Interviewer: A phenylalanine sits in a helix beside the only tryptophan of our target, an acyl carrier protein from Pseudomonadota. The binder is a 116-residue nanobody.

The target sequence is: MRNDNGDMPSKDQVIETVLDILVRITGLDEREQLSGATNPAKDLHVDTDDLSVFIAEVERHFHIDAPQVEWFGIDGTIESVSSLVLRHLSK

The starting binder is: QVQLQESGGGLVQAGGSLRLSCVASGRISSDYASVWFRQAPGKERKFVAAIFRTQTNEAESVKGRFTISRDNAKNTVHLQMNSLKPEDTAVYYCHSATLFPRNEYWGKGTQVTVSS

The predicted pose of the binder on its target:
């Protein structure tokens, strides 16, 4: 997926989109308090079912199909999710 | 309930090798990834390597030096650690997990110390 300029989106742009997805999935009202440093499981206590939906929706939105083994390698922050997304957007 | 037990840690000179093992108390389902994490003193736990079915992923800092593998007959996951450096010094944790739904288990860790 490319940004409005036809280039690969920046990490900050991906972070914003991933946060919007998180809010939509979880129904959280406090979007402005979230950042790349947010860890949905640890900081917001998002349960495993919602995390599974979140991961699936991120992949659907960005049209990526990352090997599951890579999802096990991230630390759970929005920044780490966003880095995984960027790694797969070039394909 | 799966219980994980690490072994193979110890003191080694820089440039040396160690082979860590993680034995599970029951058979590891193909739906579980096996993961190694490490935690150096005063730092956050960091990803080292994962194996899920036939796929492997190693952290960039260890790629080419560490290899994760699985021996299903022995219900054991290994981390072969070559060309060890002092910055590899940490407690190494075995982790077994699914994503959908998320289930996870952690071992107690094994100390690896690399002296210069």
């Amino acid at each position: 997926m490319r940004n409005d300029n036809g280039d690969m989106p920046s990490k900050d742009q991906v972070i914003e989109t991933v946060l919007d997805i998180l809010v939509r999935i979880t129904g959280l009202d406090e979007r402005e308090q979230l950042s790349g440093a947010t860890n949905p499981a640890k900081d917001l206590h998002v349960d495993t079912d919602d995390l599974s939906v979140f991961i699936a929706e991120v992949e659907r939105h960005f049209h990526i199909d990352a090997p599951q083994v890579e999802w096990f390698g991230i630390d759970g922050t929005i920044e780490s999710v966003s880095s995984l997304v960027l790694r797969h957007l070039s394909k | 309930q799966v219980q994980l037990q690490e072994s193979g840690g110890g003191l080694v000179q820089a440039g040396g090798s160690l082979r860590l093992s993680c034995v599970a108390s029951g058979r590891i389902s193909s739906d579980y990834a096996s993961v190694w994490f490490r935690q150096a003193p005063g730092k956050e736990r960091k990803f080292v390597a994962a194996i899920f079915r036939t796929q492997t992923n190693e952290a960039e800092s260890v790629k080419g030096r560490f290899t994760i593998s699985r021996d299903n007959a022995k219900n054991t996951v290994h981390l072969q650690m070559n060309s060890l450096k002092p910055e590899d010094t940490a407690v190494y944790y075995c982790h077994s997990a699914t994503l959908f739904p998320r289930n996870e288990y952690w071992g107690k860790g094994t100390q690896v110390t690399v002296s210069s």

How should I read the results?

Designer: Every structure and every effect on binding here is inferred by computation, and none is measured. Each candidate is compared with the parent sequence, meaning the best design so far. Numbering runs sequentially along each chain and follows no antibody scheme.

Interviewer: My colleague thinks A97L with T98I, in the binder's CDR3, binds more poorly than the start. Is that true?

Designer: Yes, predicted binding is poorer. Both substitutions add hydrophobic bulk, but neither design has a reliable placement on the target, so contacts cannot explain the result.

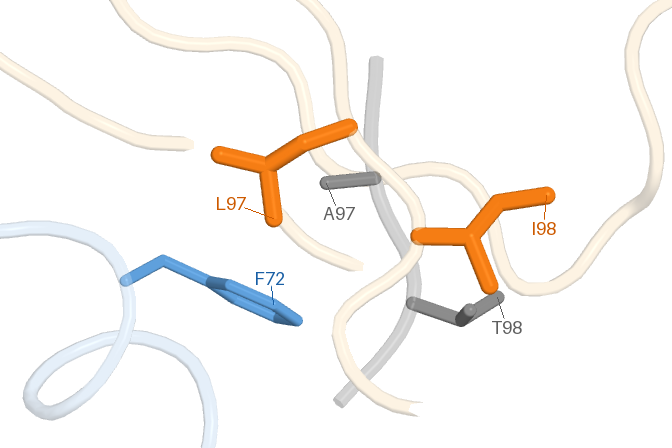
A97L and T98I are shown with target F72, with old side chains in gray, new ones in orange and target residues in blue. These views use one predicted model apiece and draw its polar contacts as dashes; the text goes by what most predictions agree on, which may be fewer bonds.

Interviewer: Does V35W, in CDR1, impair binding?

Designer: Yes, it is predicted to. A small branched side chain becomes a large aromatic one, but the binding geometry remains too uncertain to say why that hurts.

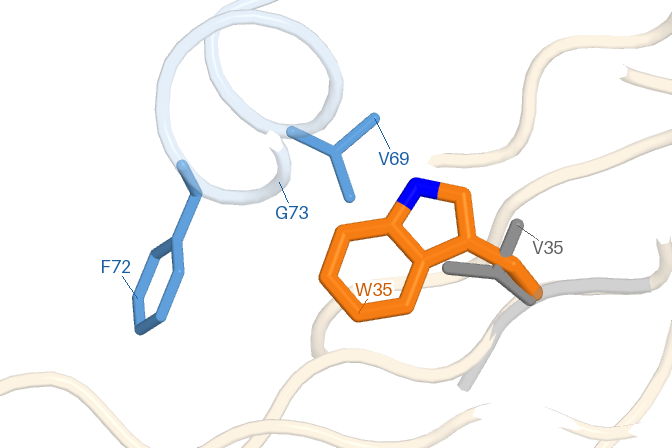
V35W is shown with target V69, F72 and G73, the old binder laid onto the new pose.

Interviewer: How does binding shift, if at all, with F100E in CDR3?

Designer: It shifts downward in the prediction. A negative charge replaces a hydrophobic ring, again with no dependable pose to interpret. The start remains the parent sequence.

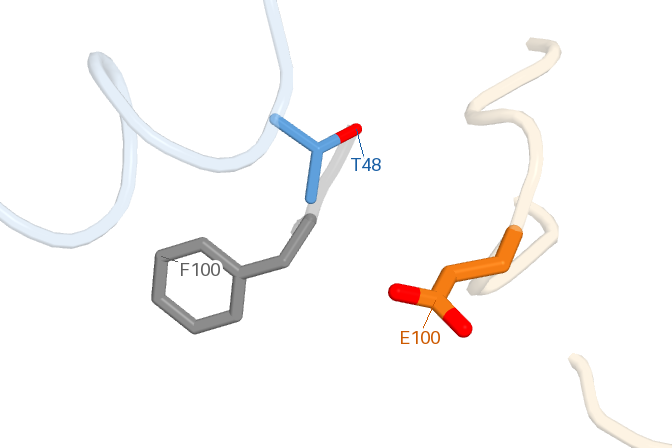
F100E is shown with target T48, the old binder laid onto the new pose.

Interviewer: Does R102K, also in CDR3, bring about stronger binding?

Designer: Yes, much stronger binding is predicted. The binder now has a credible pose, in which its K102 hydrogen-bonds to the backbone of target V46. Both side chains are positive, so lysine's compact amine may fit where arginine's broad guanidinium does not. R102K is carried forward.

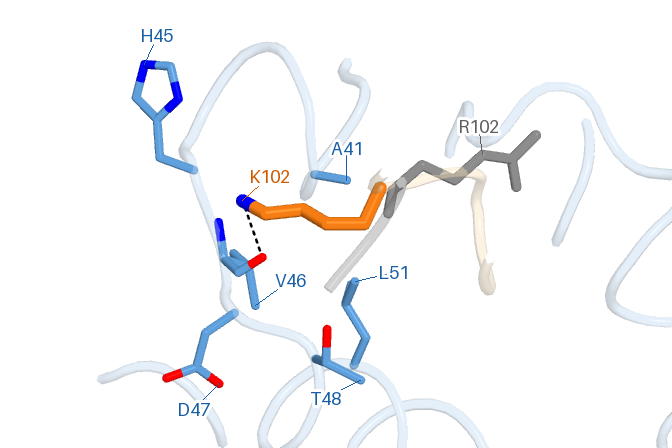
R102K is shown with target A41, H45, V46 and D47, the old binder laid onto the new pose.

Interviewer: True or false: A97T, in CDR3, makes this a weaker binder.

Designer: True, it is computed to be far weaker. Binder A97 only grazes target F72, whereas threonine rests against it. Yet three hydrogen bonds to the target backbone disappear: binder Q55 to Q68, binder F100 to G76, and binder K102 to V46. The added bulk may push the binder out of register.

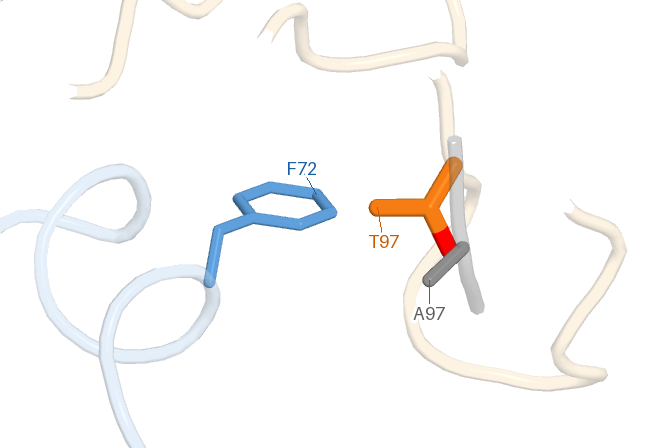
A97T is shown with target F72.

Interviewer: Does E104D, in CDR3, impair binding?

Designer: Yes, predicted binding is badly impaired. Binder E104 forms a salt bridge with target K42, and with aspartate the whole pose becomes uncertain. The charge is unchanged but the side chain is one carbon shorter, which suggests that reach matters.

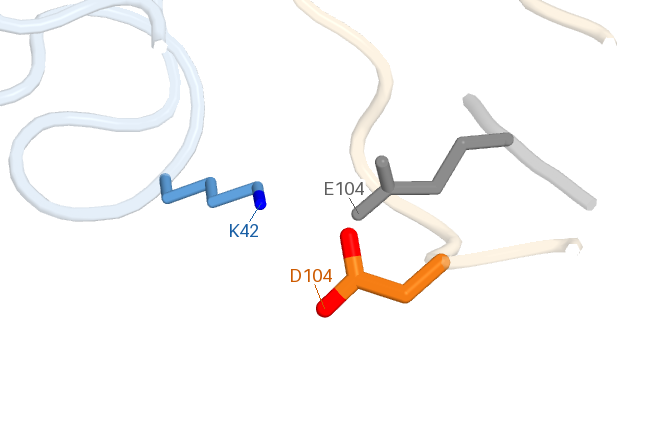
E104D is shown with target K42, the variant laid onto the earlier pose.

Interviewer: Can you tell me how binding shifts with T98S, in the same loop?

Designer: It shifts sharply downward in the model. Binder T98 only brushes target F72, yet the serine candidate has no trustworthy placement. That light contact hardly explains the loss, though threonine's branching might help shape the loop.

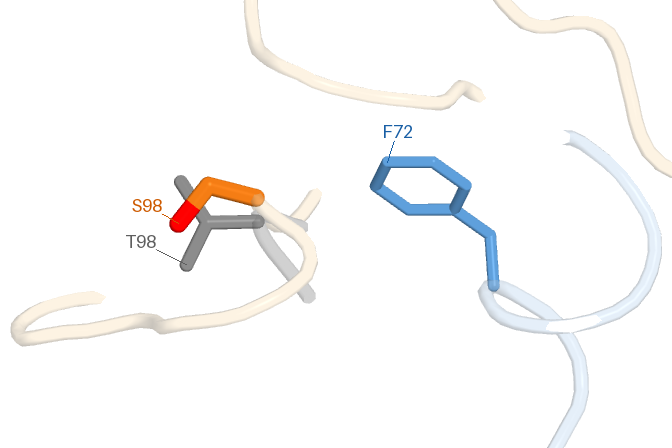
T98S is shown with target F72, the variant laid onto the earlier pose.

Interviewer: Does F52I, in CDR2, give stronger binding than the parent sequence?

Designer: No, modelled binding weakens greatly. Binder F52 lies against target Q68, V69 and F72. Isoleucine keeps the latter two but loses Q68, and the backbone hydrogen bond between binder F100 and target G76 also goes. A flat ring seems to cover this helix better than a branched chain.

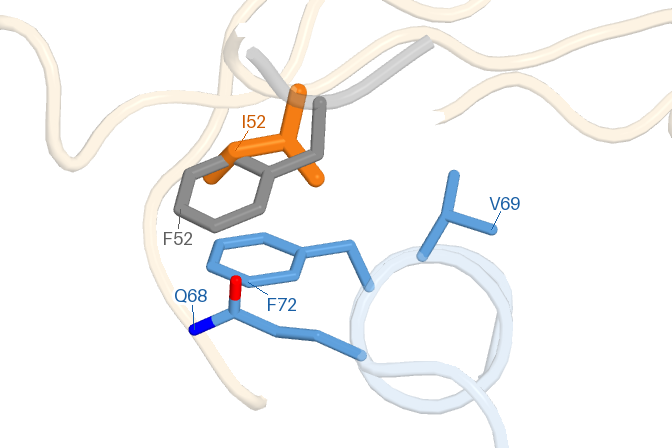
F52I is shown with target Q68, V69 and F72.

Interviewer: True or false: A33L in CDR1, together with F100D in CDR3, weakens binding.

Designer: True, the prediction is far weaker, with no reliable pose. In the parent sequence, binder A33 contacts target F72, while binder F100 nestles among target P40, L51, F54, I55, G76 and V81. Burying aspartate in that hydrophobic pocket should be costly, and leucine may crowd F72, but the two effects cannot be separated.

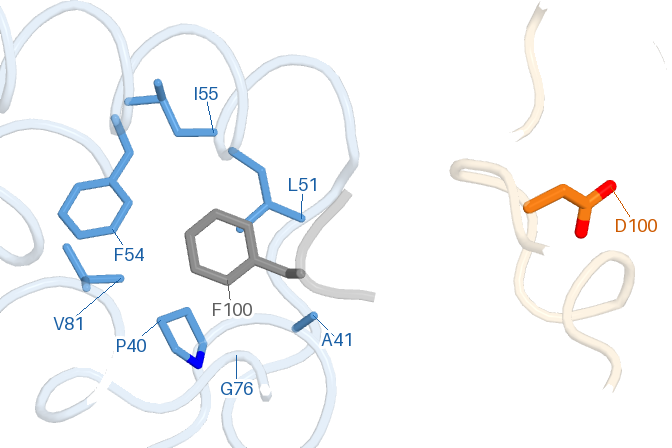
F100D is shown with target P40, L51, F54, I55, G76 and V81, the variant laid onto the earlier pose.

Interviewer: My colleague expects poorer binding from A50V, in CDR2. What is your opinion?

Designer: The prediction agrees, by a wide margin. Binder A50 scarcely reaches target V69, while valine presses on both V69 and F72. The added contact does not itself explain the drop, though there may be too little room for a branched side chain.

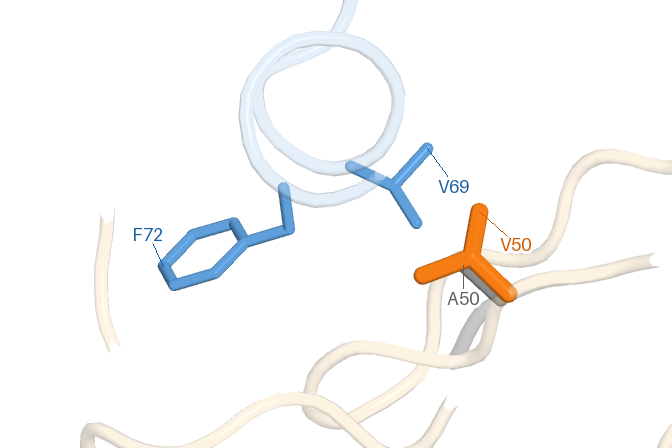
A50V is shown with target V69 and F72.

Interviewer: Does F52K impair binding?

Designer: Yes, severely, according to the model. The binder's ring against target Q68, V69 and F72 is gone, and no convincing pose remains. A flexible, charged lysine is probably a poor partner for that largely nonpolar patch.

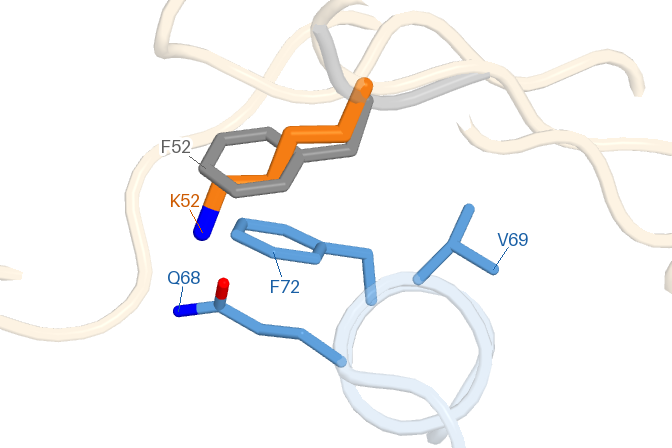
F52K is shown with target Q68, V69 and F72, the variant laid onto the earlier pose.

Interviewer: Which way, if either, does binding shift with A33G in CDR1?

Designer: Predicted binding shifts upward. Alanine sits against target F72, while glycine only skims it. Meanwhile binder V35 gains contact with target F72 and G73, and binder F37 with G73. Removing the methyl group may let this face settle closer. A33G joins R102K in the parent sequence.

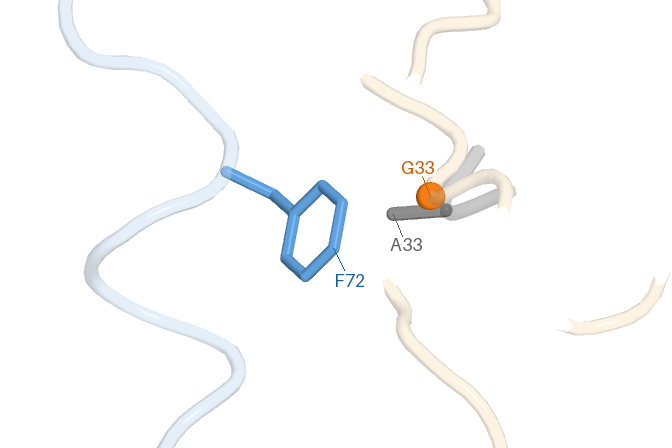
A33G is shown with target F72.

Interviewer: Do Q55L in CDR2 and L99M in CDR3 together strengthen binding?

Designer: No, binding is predicted to weaken. Binder Q55 hydrogen-bonds to the backbone of target Q68 and V69; leucine still touches V69, but its side chain cannot make those bonds. Methionine keeps binder L99's contacts with target I55, W71 and F72 and adds Q68. The backbone bond from binder F100 to target G76 is also lost. The missing bonds are a plausible cause, but neither substitution is isolated.

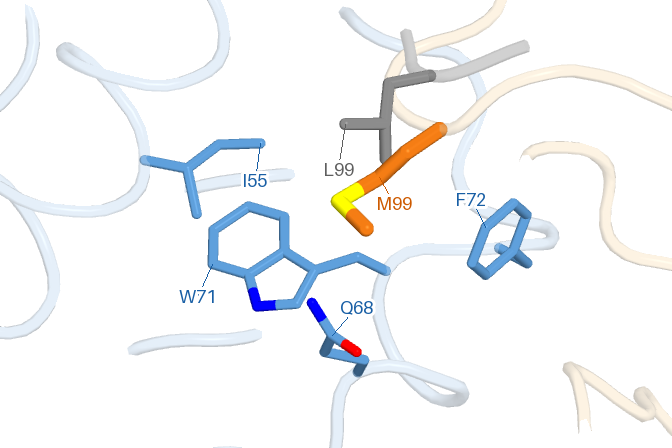
L99M is shown with target I55, Q68, W71 and F72.

Interviewer: True or false: F52Y in CDR2 with P101G in CDR3 makes a weaker binder.

Designer: False, it is predicted to become a much stronger one. Tyrosine keeps the ring against target Q68, V69 and F72. Binder P101 lightly touches target A41, K42 and I74, and glycine brushes only K42. Binder L99 gains target L51, and binder F100 gains a backbone hydrogen bond to target N39, although binder V35 and F37 lose their recent contacts.

Glycine may free CDR3 to seat better, but the credit belongs to the pair, and both enter the parent sequence.

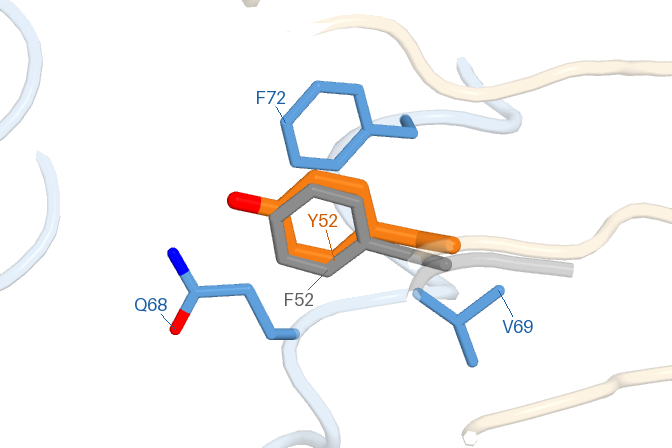
F52Y is shown with target Q68, V69 and F72.

Interviewer: My colleague suspects that T98V with L99V, in CDR3, binds more poorly. Is that so?

Designer: No, computed binding is comparable. Binder V98 grazes target F72, as threonine does, and also target T48. Binder V99 keeps leucine's contacts with target L51, I55, W71 and F72. Preserving branching at 98 and hydrophobicity at 99 may be enough. The parent sequence stays as it is.

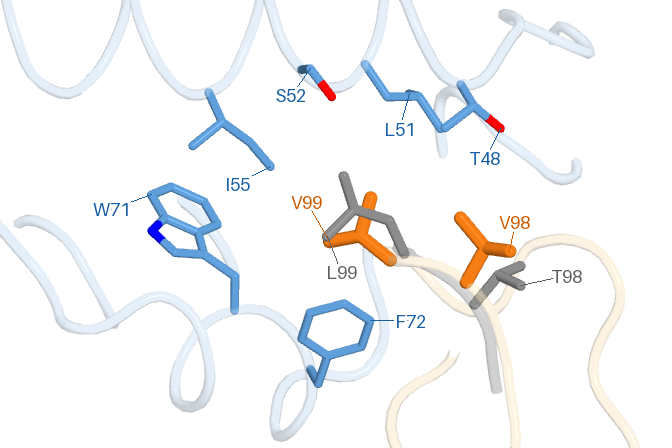
T98V and L99V are shown with target T48, L51, I55, W71 and F72.

Interviewer: Does E104R impair binding?

Designer: Yes, the predicted loss is large. Arginine still contacts target K42, but the salt bridge gives way to two positive charges close together, which probably repel. Together with the aspartate candidate, this suggests that both glutamate's charge and its length matter.

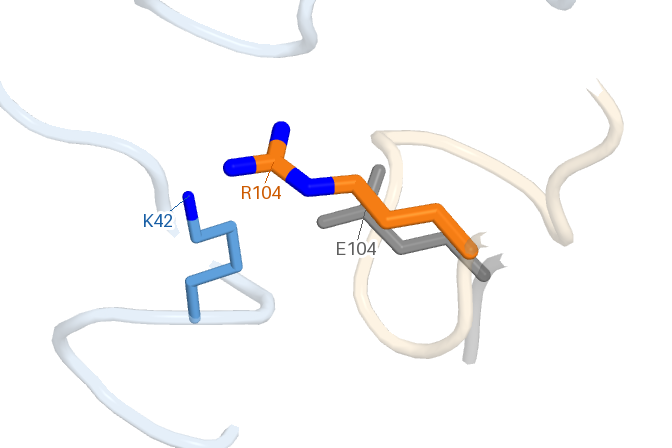
E104R is shown with target K42.

Interviewer: How does binding shift, if at all, with Y52T and L99M together?

Designer: It shifts far downward in the prediction. Binder T52 keeps target V69 and F72 but loses Q68, as isoleucine does. Binder M99 trades target L51 for Q68 while keeping I55, W71 and F72. Losing the ring fits the earlier results at 52, but methionine may contribute too.

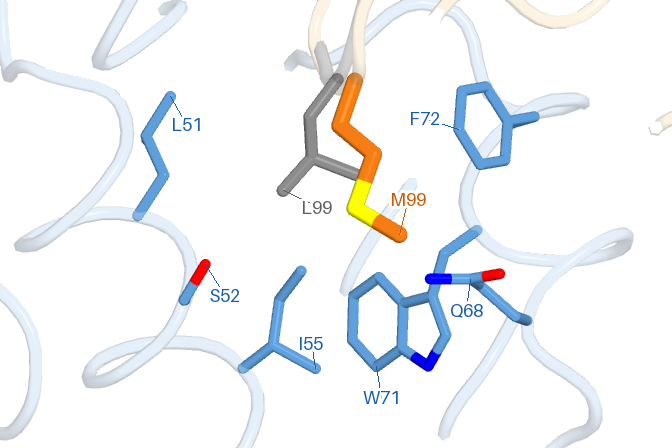
L99M is shown with target L51, I55, Q68, W71 and F72.

Interviewer: Which design comes out best overall?

Designer: The one carrying A33G, F52Y, P101G and R102K. It is predicted to bind far better than the start, and its interface is modelled with confidence.

Its sequence is: QVQLQESGGGLVQAGGSLRLSCVASGRISSDYGSVWFRQAPGKERKFVAAIYRTQTNEAESVKGRFTISRDNAKNTVHLQMNSLKPEDTAVYYCHSATLFGKNEYWGKGTQVTVSS

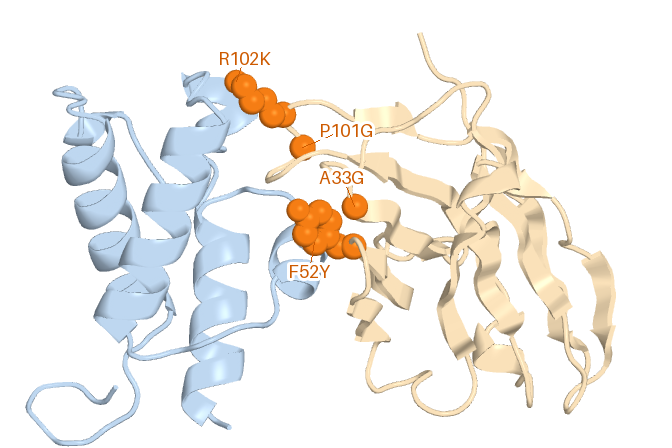
The final complex is shown with the target in pale blue, the binder in pale orange and the side chains that differ from the start as orange spheres.

Interviewer: So what does this target want from a binder?

Designer: The predictions favor a hydrophobic center supplied by CDR3. Binder F100 fills the pocket lined by target P40, L51, F54, I55, W71, G76 and V81. Beside it, binder L99 covers target L51, I55, W71 and F72, and valine is tolerated there alongside T98V. An aromatic ring at binder 52 spans target Q68, V69 and F72, while the binder's framework F47 rests on target G73.

Around that center, they favor specific polar partners: binder Q55 for the backbone of target Q68 and V69, binder K102 for the backbone of target V46, and binder E104 for target K42. They also favor small binder residues, with glycine at 33, alanine at 50 and 97, and glycine at 101, at least when paired with Y52.

On the binder, they argue against an acid at 100, losing the ring at 52, serine at 98, arginine at 102, and shortening or reversing the charge of E104. Extra bulk facing target F72 from binder 50 or 97 is also disfavored, even though it adds contact.